# Minibinder edits against a Loigolactobacillus BFN domain-containing protein

Target, a BFN domain-containing protein from Loigolactobacillus: MKQIAGTIMLFDDNGEPNFLVTEKADRYHLLLTTQEAHKTPLASILGMLKWQLGVDVTMLRLSELSNVIIRGNDVSLFVFKWGTLTPQQLADNIEKLRQAGYTFERPKKLRGLLAEIDMSGVPHFD

Starting binder: SVKEYFRNNPQDLLFLANLYKEYGGDIEQLQELVEYFEKNEKDDEEIKKVLKEVKKILKEIEKR

The two are predicted to dock like this:
Amino acid sequence: MKQIAGTIMLFDDNGEPNFLVTEKADRYHLLLTTQEAHKTPLASILGMLKWQLGVDVTMLRLSELSNVIIRGNDVSLFVFKWGTLTPQQLADNIEKLRQAGYTFERPKKLRGLLAEIDMSGVPHFD
Amino acid sequence: SVKEYFRNNPQDLLFLANLYKEYGGDIEQLQELVEYFEKNEKDDEEIKKVLKEVKKILKEIEKR
């Protein structure tokens, strides 16, 4: 059964990319789901974003896709970013995600998570 | 890569088109992908069929 991971990349005021993660048991995790029967990987991860997290997926762009190994499992990693949002739309989405237990964190804080991801080529973000 | 994903999963272009038809949204990436595949996948019959349907939906969206 193929695993699918997802995140949203958001640039902060310093131009550094921050990534959407959740914290469980003092560890950060990407969004994780499995490919649903009768759905593509994209439909599966967008479904999770829309129905479990309440994200308006119609304003997302797919920025990158990488096949990676996480703890010995083959995982498709989807990286999204938002298209054009007003500042208020962006703030509302961030707060909704925070209330659901999801935050945007800098790569510095994600070193443990990133060390678990085995990729021969690091995804190129812009 | 994004383009490679859609080359191997062309039905997701139609999935996105129908999503935007139903809920609205930012169609820019879908438009870019359609343009790319028209230029670069002229000989793939499955992609051509999907693009024909996607373009019909995009015209409907743009009329609104």

All structures were modelled, and every binding outcome is a prediction computed from those models, not a measurement.

## Y5I, L16K and E28K

Together, Y5I, L16K and E28K were predicted to impair binding severely relative to the starting binder, the first parent sequence. The mutant had no reliable pose and was discarded. In the parent, Y5 (helix 1) lay against target P41, L42, L65 and F78 and hydrogen-bonded to the L42 backbone. L16 (helix 2) also touched target L42, and E28 (helix 3) formed a salt bridge with target R61. Losing the ring, introducing charge beside a leucine or reversing the salt-bridging charge could each have contributed.

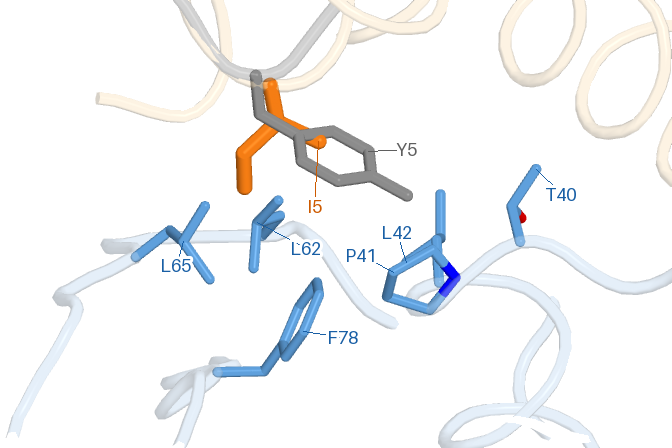
Y5I overlaid on the parent pose near target P41, L42, L65 and F78, with the old side chain gray, the new one orange and target residues blue. The close-ups each come from a single predicted structure, whose polar contacts are dashed; a bond that most other predictions lack is treated as absent in the text.

## Y20R

Y20R was predicted to impair binding and was not kept. Y20, in helix 2, had rested against target T58. Losing that aromatic surface may have mattered in this parent, but the mutant's placement was too uncertain to show what arginine did.

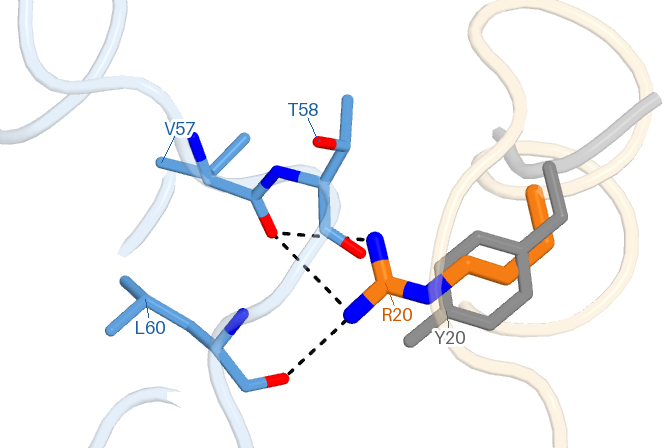
Y20R with target V57, T58 and L60.

## G25T

A large impairment of binding was predicted for G25T, so glycine stayed. G25, in the loop before helix 3, only grazed target T58 and M59, and the mutant could not be placed confidently. Glycine allows backbone angles that branched threonine disfavors, so the edit may have distorted the loop, where neighboring D26 made a backbone-to-backbone hydrogen bond with target T58.

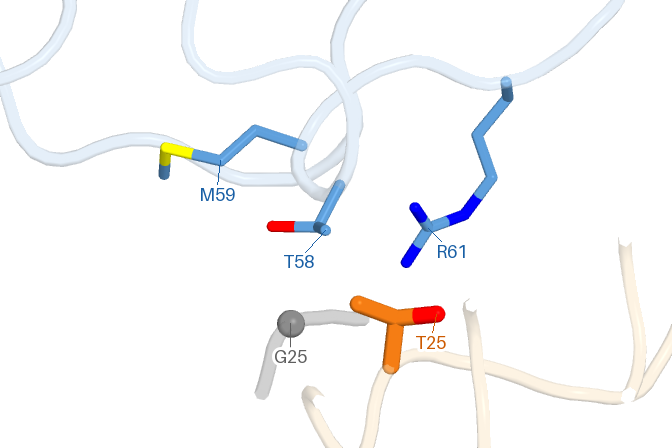
G25T with target T58, M59 and R61.

## Q31K

Q31K was predicted to leave binding essentially unchanged and was not adopted. Neither residue at this helix 3 position touched the target consistently. Binder E28 lost its salt bridge with target R61, suggesting that this pairing was dispensable.

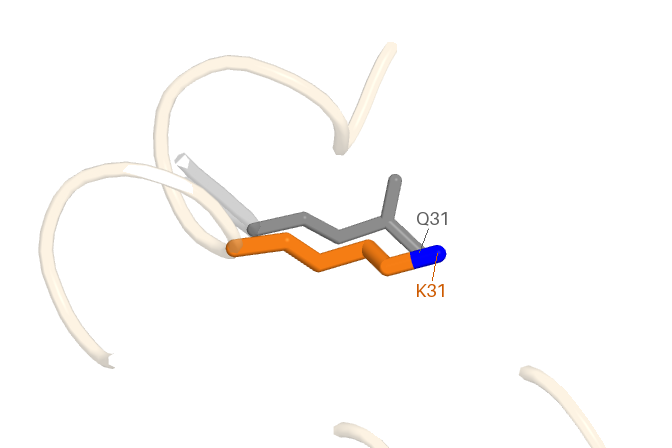
Q31K, with no target residue close enough to be drawn.

## Y23N

Y23N was predicted to improve binding and entered the parent sequence. In the loop after helix 2, Y23 had leaned on target K50, whereas asparagine only brushed K50 and T58. Meanwhile, binder L19 gained contact with target T58. Removing the bulky ring may have let helix 2 settle more comfortably.

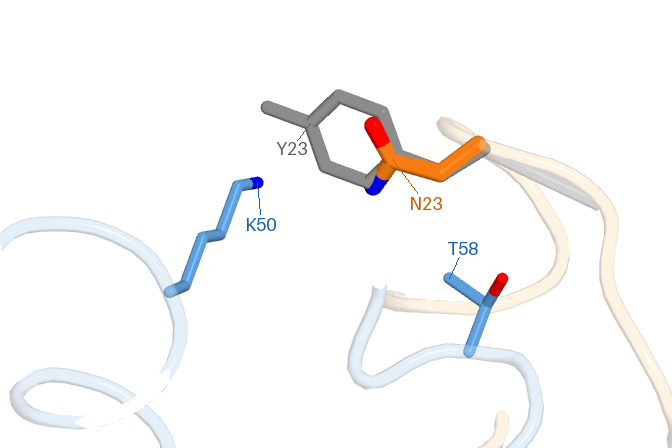
Y23N with target K50 and T58.

## Y20R, revisited

On the updated parent, Y20R was predicted to impair binding sharply and was again dropped. Tyrosine's contact with target T58 was given up, and no dependable pose emerged. Asparagine at binder position 23 was evidently not enough to accommodate the arginine.

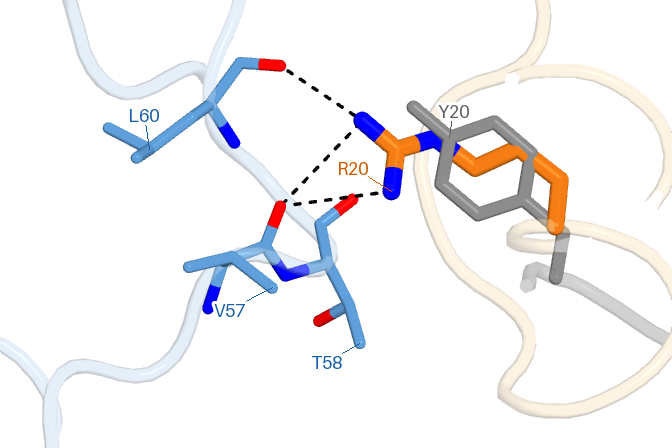
Y20R beside target V57, T58 and L60.

## F15L

The prediction for F15L was improved binding, and the edit was carried forward. Both phenylalanine and leucine at this helix 2 position sat against target A43. The smaller aliphatic side chain may have fitted better, though the unchanged contacts did not explain the gain.

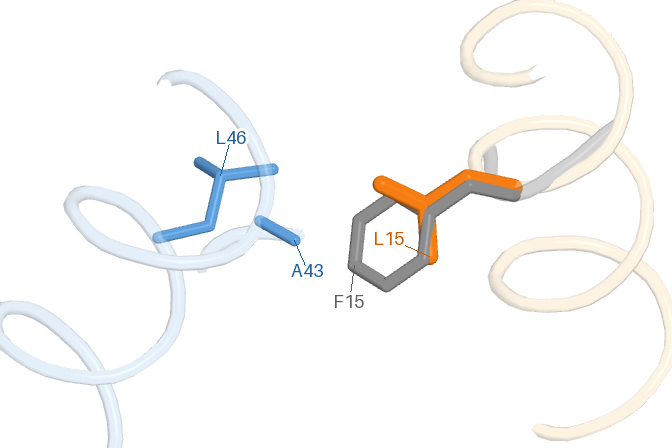
F15L with target A43 and L46.

## F6V, D12S and Q29Y

Combining F6V, D12S and Q29Y was predicted to impair binding greatly, and the mutant, which lacked a credible pose, was rejected. F6 (helix 1) and D12 (helix 2) had both touched target L42, with D12 also hydrogen-bonding to target T40. Q29 (helix 3) had lain along target R61 and hydrogen-bonded to the L62 backbone. Shorter side chains at positions 6 and 12 might have loosened the L42 patch, but no edit could be singled out.

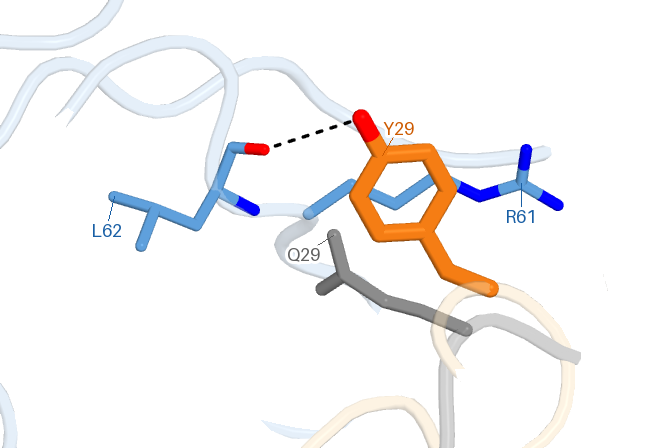
Q29Y with target R61 and L62.

## E32M

E32M was predicted to impair binding, leaving the parent unchanged. E32, in helix 3, had formed a salt bridge with target R61, while neutral methionine found no lasting contact. This pairing therefore appeared more valuable than that of binder E28.

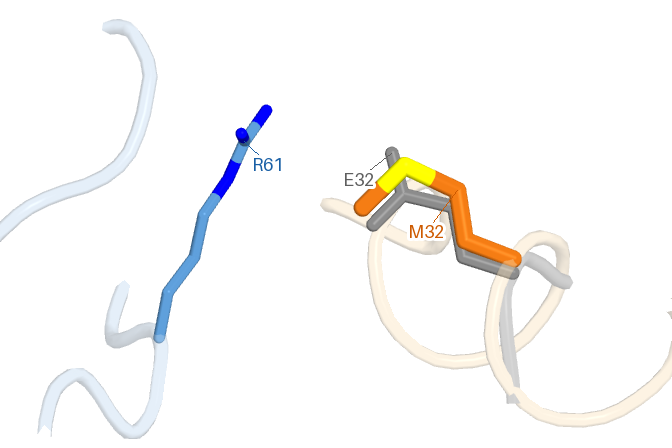
E32M with target R61.

## V2A, L19Y and G25H

The mutant carrying V2A, L19Y and G25H was predicted to impair binding heavily and was set aside. Its pose was unresolved. In the parent, V2 (helix 1) touched target L62, L19 (helix 2) touched target V57 and T58, and G25 skimmed target T58 and M59. Replacing the loop glycine again was a plausible cause, as were lost packing at position 2 and crowding at 19.

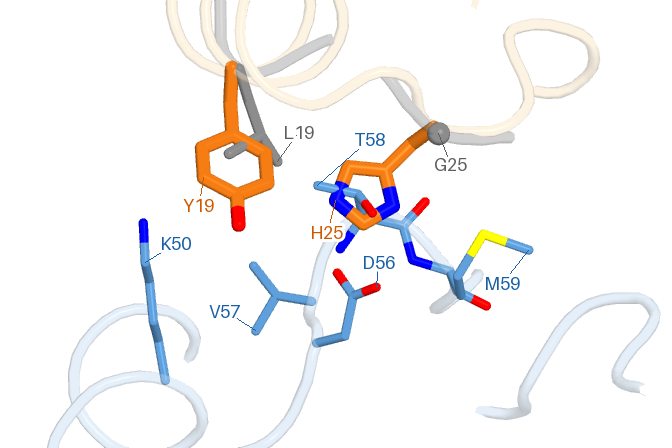
L19Y and G25H overlaid on the parent pose near target K50, V57, T58 and M59.

## D12E

For D12E, the models predicted greatly impaired binding, so aspartate was retained. D12 had hydrogen-bonded to target T40 and nestled against T40 and L42; the mutant gave no trustworthy pose. Glutamate keeps the charge but is one methylene longer, suggesting that this site required a precise reach.

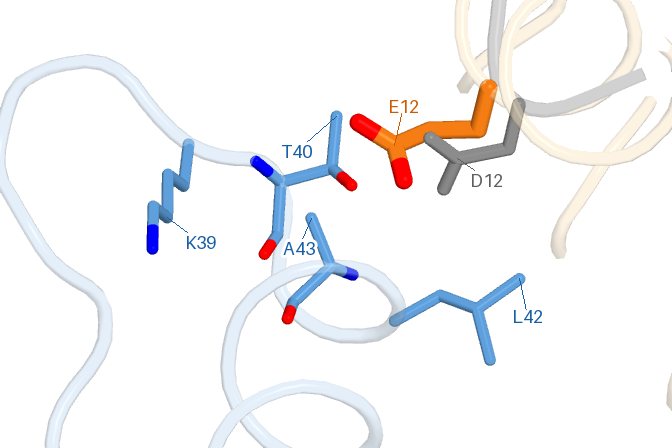
D12E overlaid on the parent pose near target K39, T40, L42 and A43.

## N8R, Y20R and Q29Y

Together, N8R, Y20R and Q29Y were predicted to improve binding greatly, and all three joined the parent sequence. Position 8, in helix 1, made no stable target contact before or after. R20 kept tyrosine's contact with target T58 and added hydrogen bonds to the backbone of T58 and L60, a role suited to arginine's long, donor-rich side chain. Y29, like glutamine, lay along target R61 and hydrogen-bonded to the L62 backbone.

Elsewhere, binder V2 gained contact with target E64, L19 lost target T58, and E28 lost its bridge to target R61. Since Y20R alone had fared poorly, arginine probably depended on the accompanying edits or the earlier F15L.

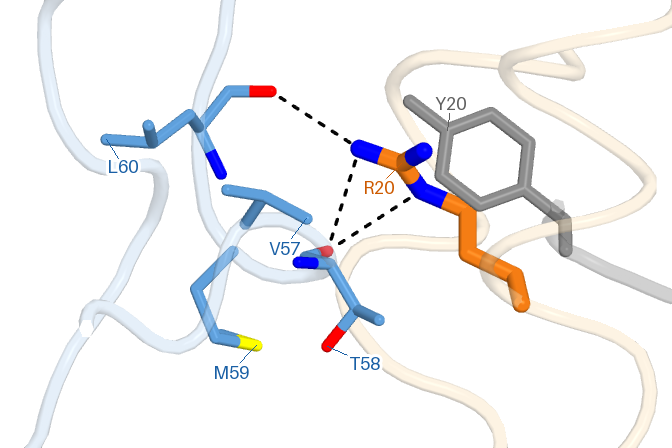
Y20R with target V57, T58, M59 and L60.

## F6Y, L19R and R20G

F6Y, L19R and R20G were predicted to impair binding substantially and were not retained. Y6 still touched target L42. G20 made no persistent contact, while R19, replacing a leucine against target V57, touched V57 and T58 and hydrogen-bonded to the backbone of V57, T58 and L60. Binder V2 also reached target S63. However, binder D26 lost its backbone bond with target T58, and E32 its bridge to target R61. The relocated arginine may have shifted the interface, or glycine may have weakened helix 2.

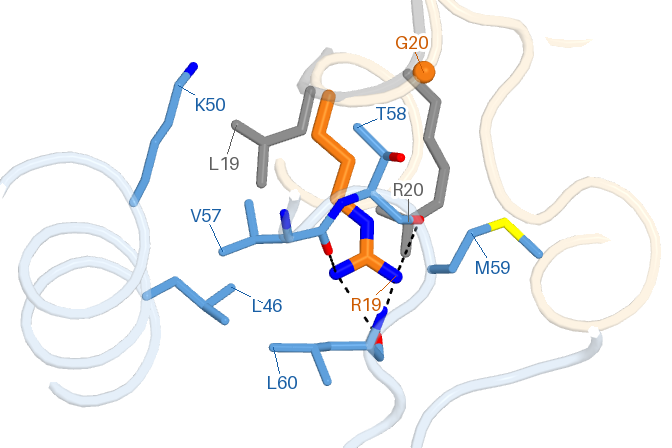
L19R and R20G with target K50, V57, T58, M59 and L60.

## Y5A, L15N and E28D

Severely impaired binding was predicted for Y5A, L15N and E28D, so the parent stood. No convincing pose was found. Alanine removed the Y5 ring from the target patch around L42, and asparagine put a polar group where L15 had met target A43. These seemed likelier causes than shortening E28, which by then scarcely reached target R61, although the edits were not separated.

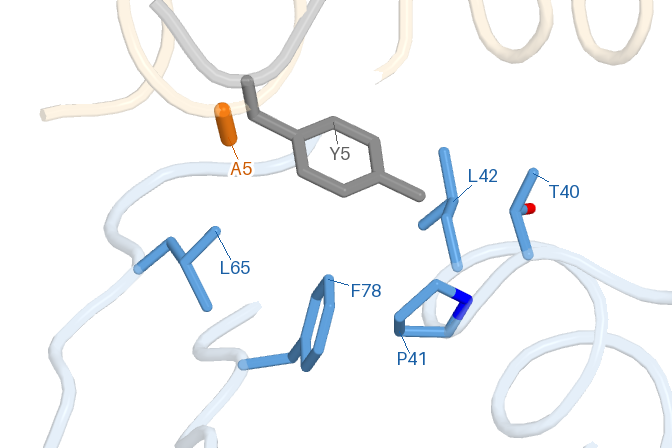
Y5A with target T40, P41, L42, L65 and F78.

## R20Y

Reverting with R20Y was predicted to impair binding, and arginine stayed. Tyrosine still touched target T58 but lacked the hydrogen bonds to the T58 and L60 backbone. New contacts from binder V2 to target S63 and binder L19 to target T58 did not compensate. This single edit showed that arginine contributed in this parent, probably through those bonds.

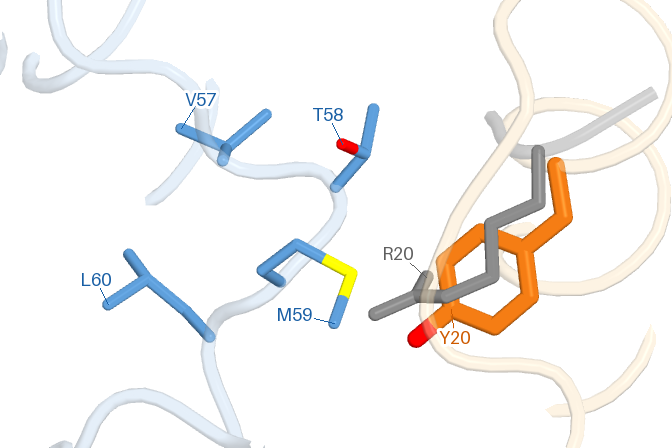
R20Y with target V57, T58, M59 and L60.

## Y29S

Y29S was predicted to impair binding strongly and was discarded. Serine still touched target R61 but was apparently too short for the hydrogen bond to the target L62 backbone that glutamine and tyrosine had both made. Binder L19 also lost target V57, and E32 lost its bridge to target R61. Binder N23 gained packing against target T58, while D26 packed against target R61 and E28 paired with it again, but these gains fell short.

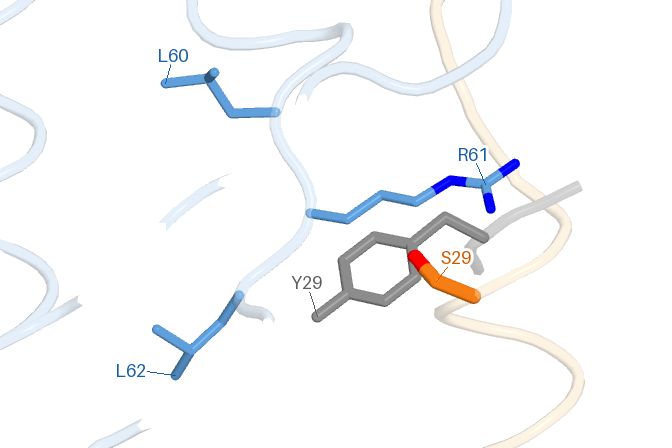
Y29S with target L60, R61 and L62.

## V2K, L19K and R20L

With V2K, L19K and R20L, binding was predicted to be greatly impaired, and the parent was kept. The mutant had no well-defined pose. Lysines replaced the hydrophobic residues contacting target L62 and E64 (V2) and target V57 (L19), and leucine could not supply R20's side-chain hydrogen bonds. Any of these changes could have been responsible.

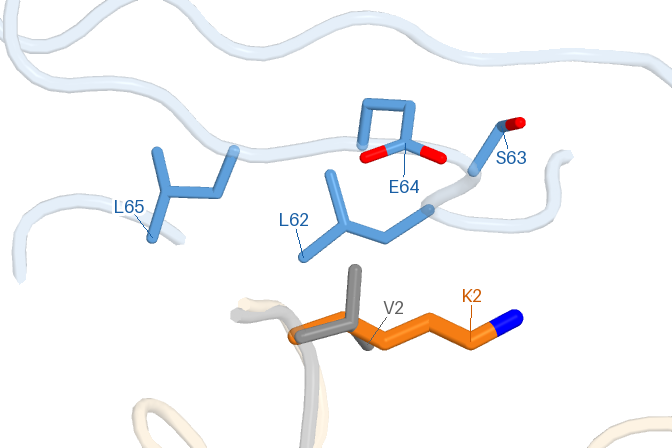
V2K with target L62, S63, E64 and L65.

## Final design

The best design carried N8R, F15L, Y20R, Y23N and Q29Y. It had a confidently modelled interface and was predicted to improve binding greatly over the starting binder.

Final binder: SVKEYFRRNPQDLLLLANLRKENGGDIEYLQELVEYFEKNEKDDEEIKKVLKEVKKILKEIEKR

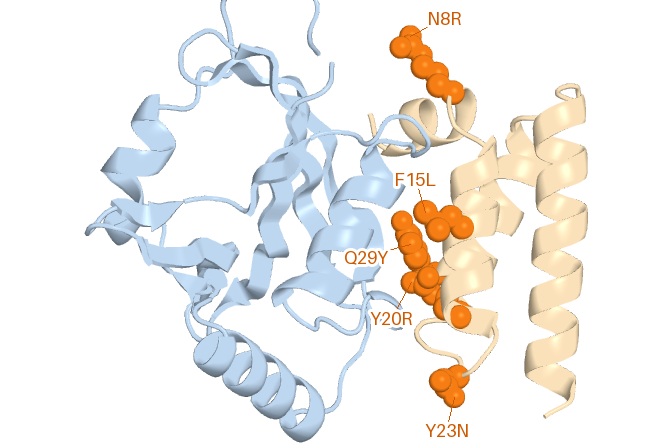
The final complex, with the target pale blue, the binder pale orange and side chains that differ from the start as orange spheres.

## What the predictions favor

At the target's hydrophobic patch of P41, L42, L65 and F78, the models favored keeping binder Y5 and F6, supported by V2 against target L62, although these positions were only edited in combination. Nearby, they preferred aspartate to glutamate at binder position 12, facing target T40, and leucine to phenylalanine at 15, facing target A43.

Along target V57 to L62, backbone hydrogen bonds appeared central. These came from the backbone of binder D26, a long polar or hydrogen-bonding aromatic side chain at 29, and arginine at 20, which helped only in the later sequence containing L15, R8 and Y29. Binder L19 covered target V57, and the loop fared best with asparagine at 23 and glycine at 25. Target R61 favored an acidic partner at binder position 32 and also paired with D26 in the final model.

The predictions argued against replacing binder G25, lengthening D12, neutralizing E32, shrinking position 29 to serine, or introducing R20 without its supporting sequence.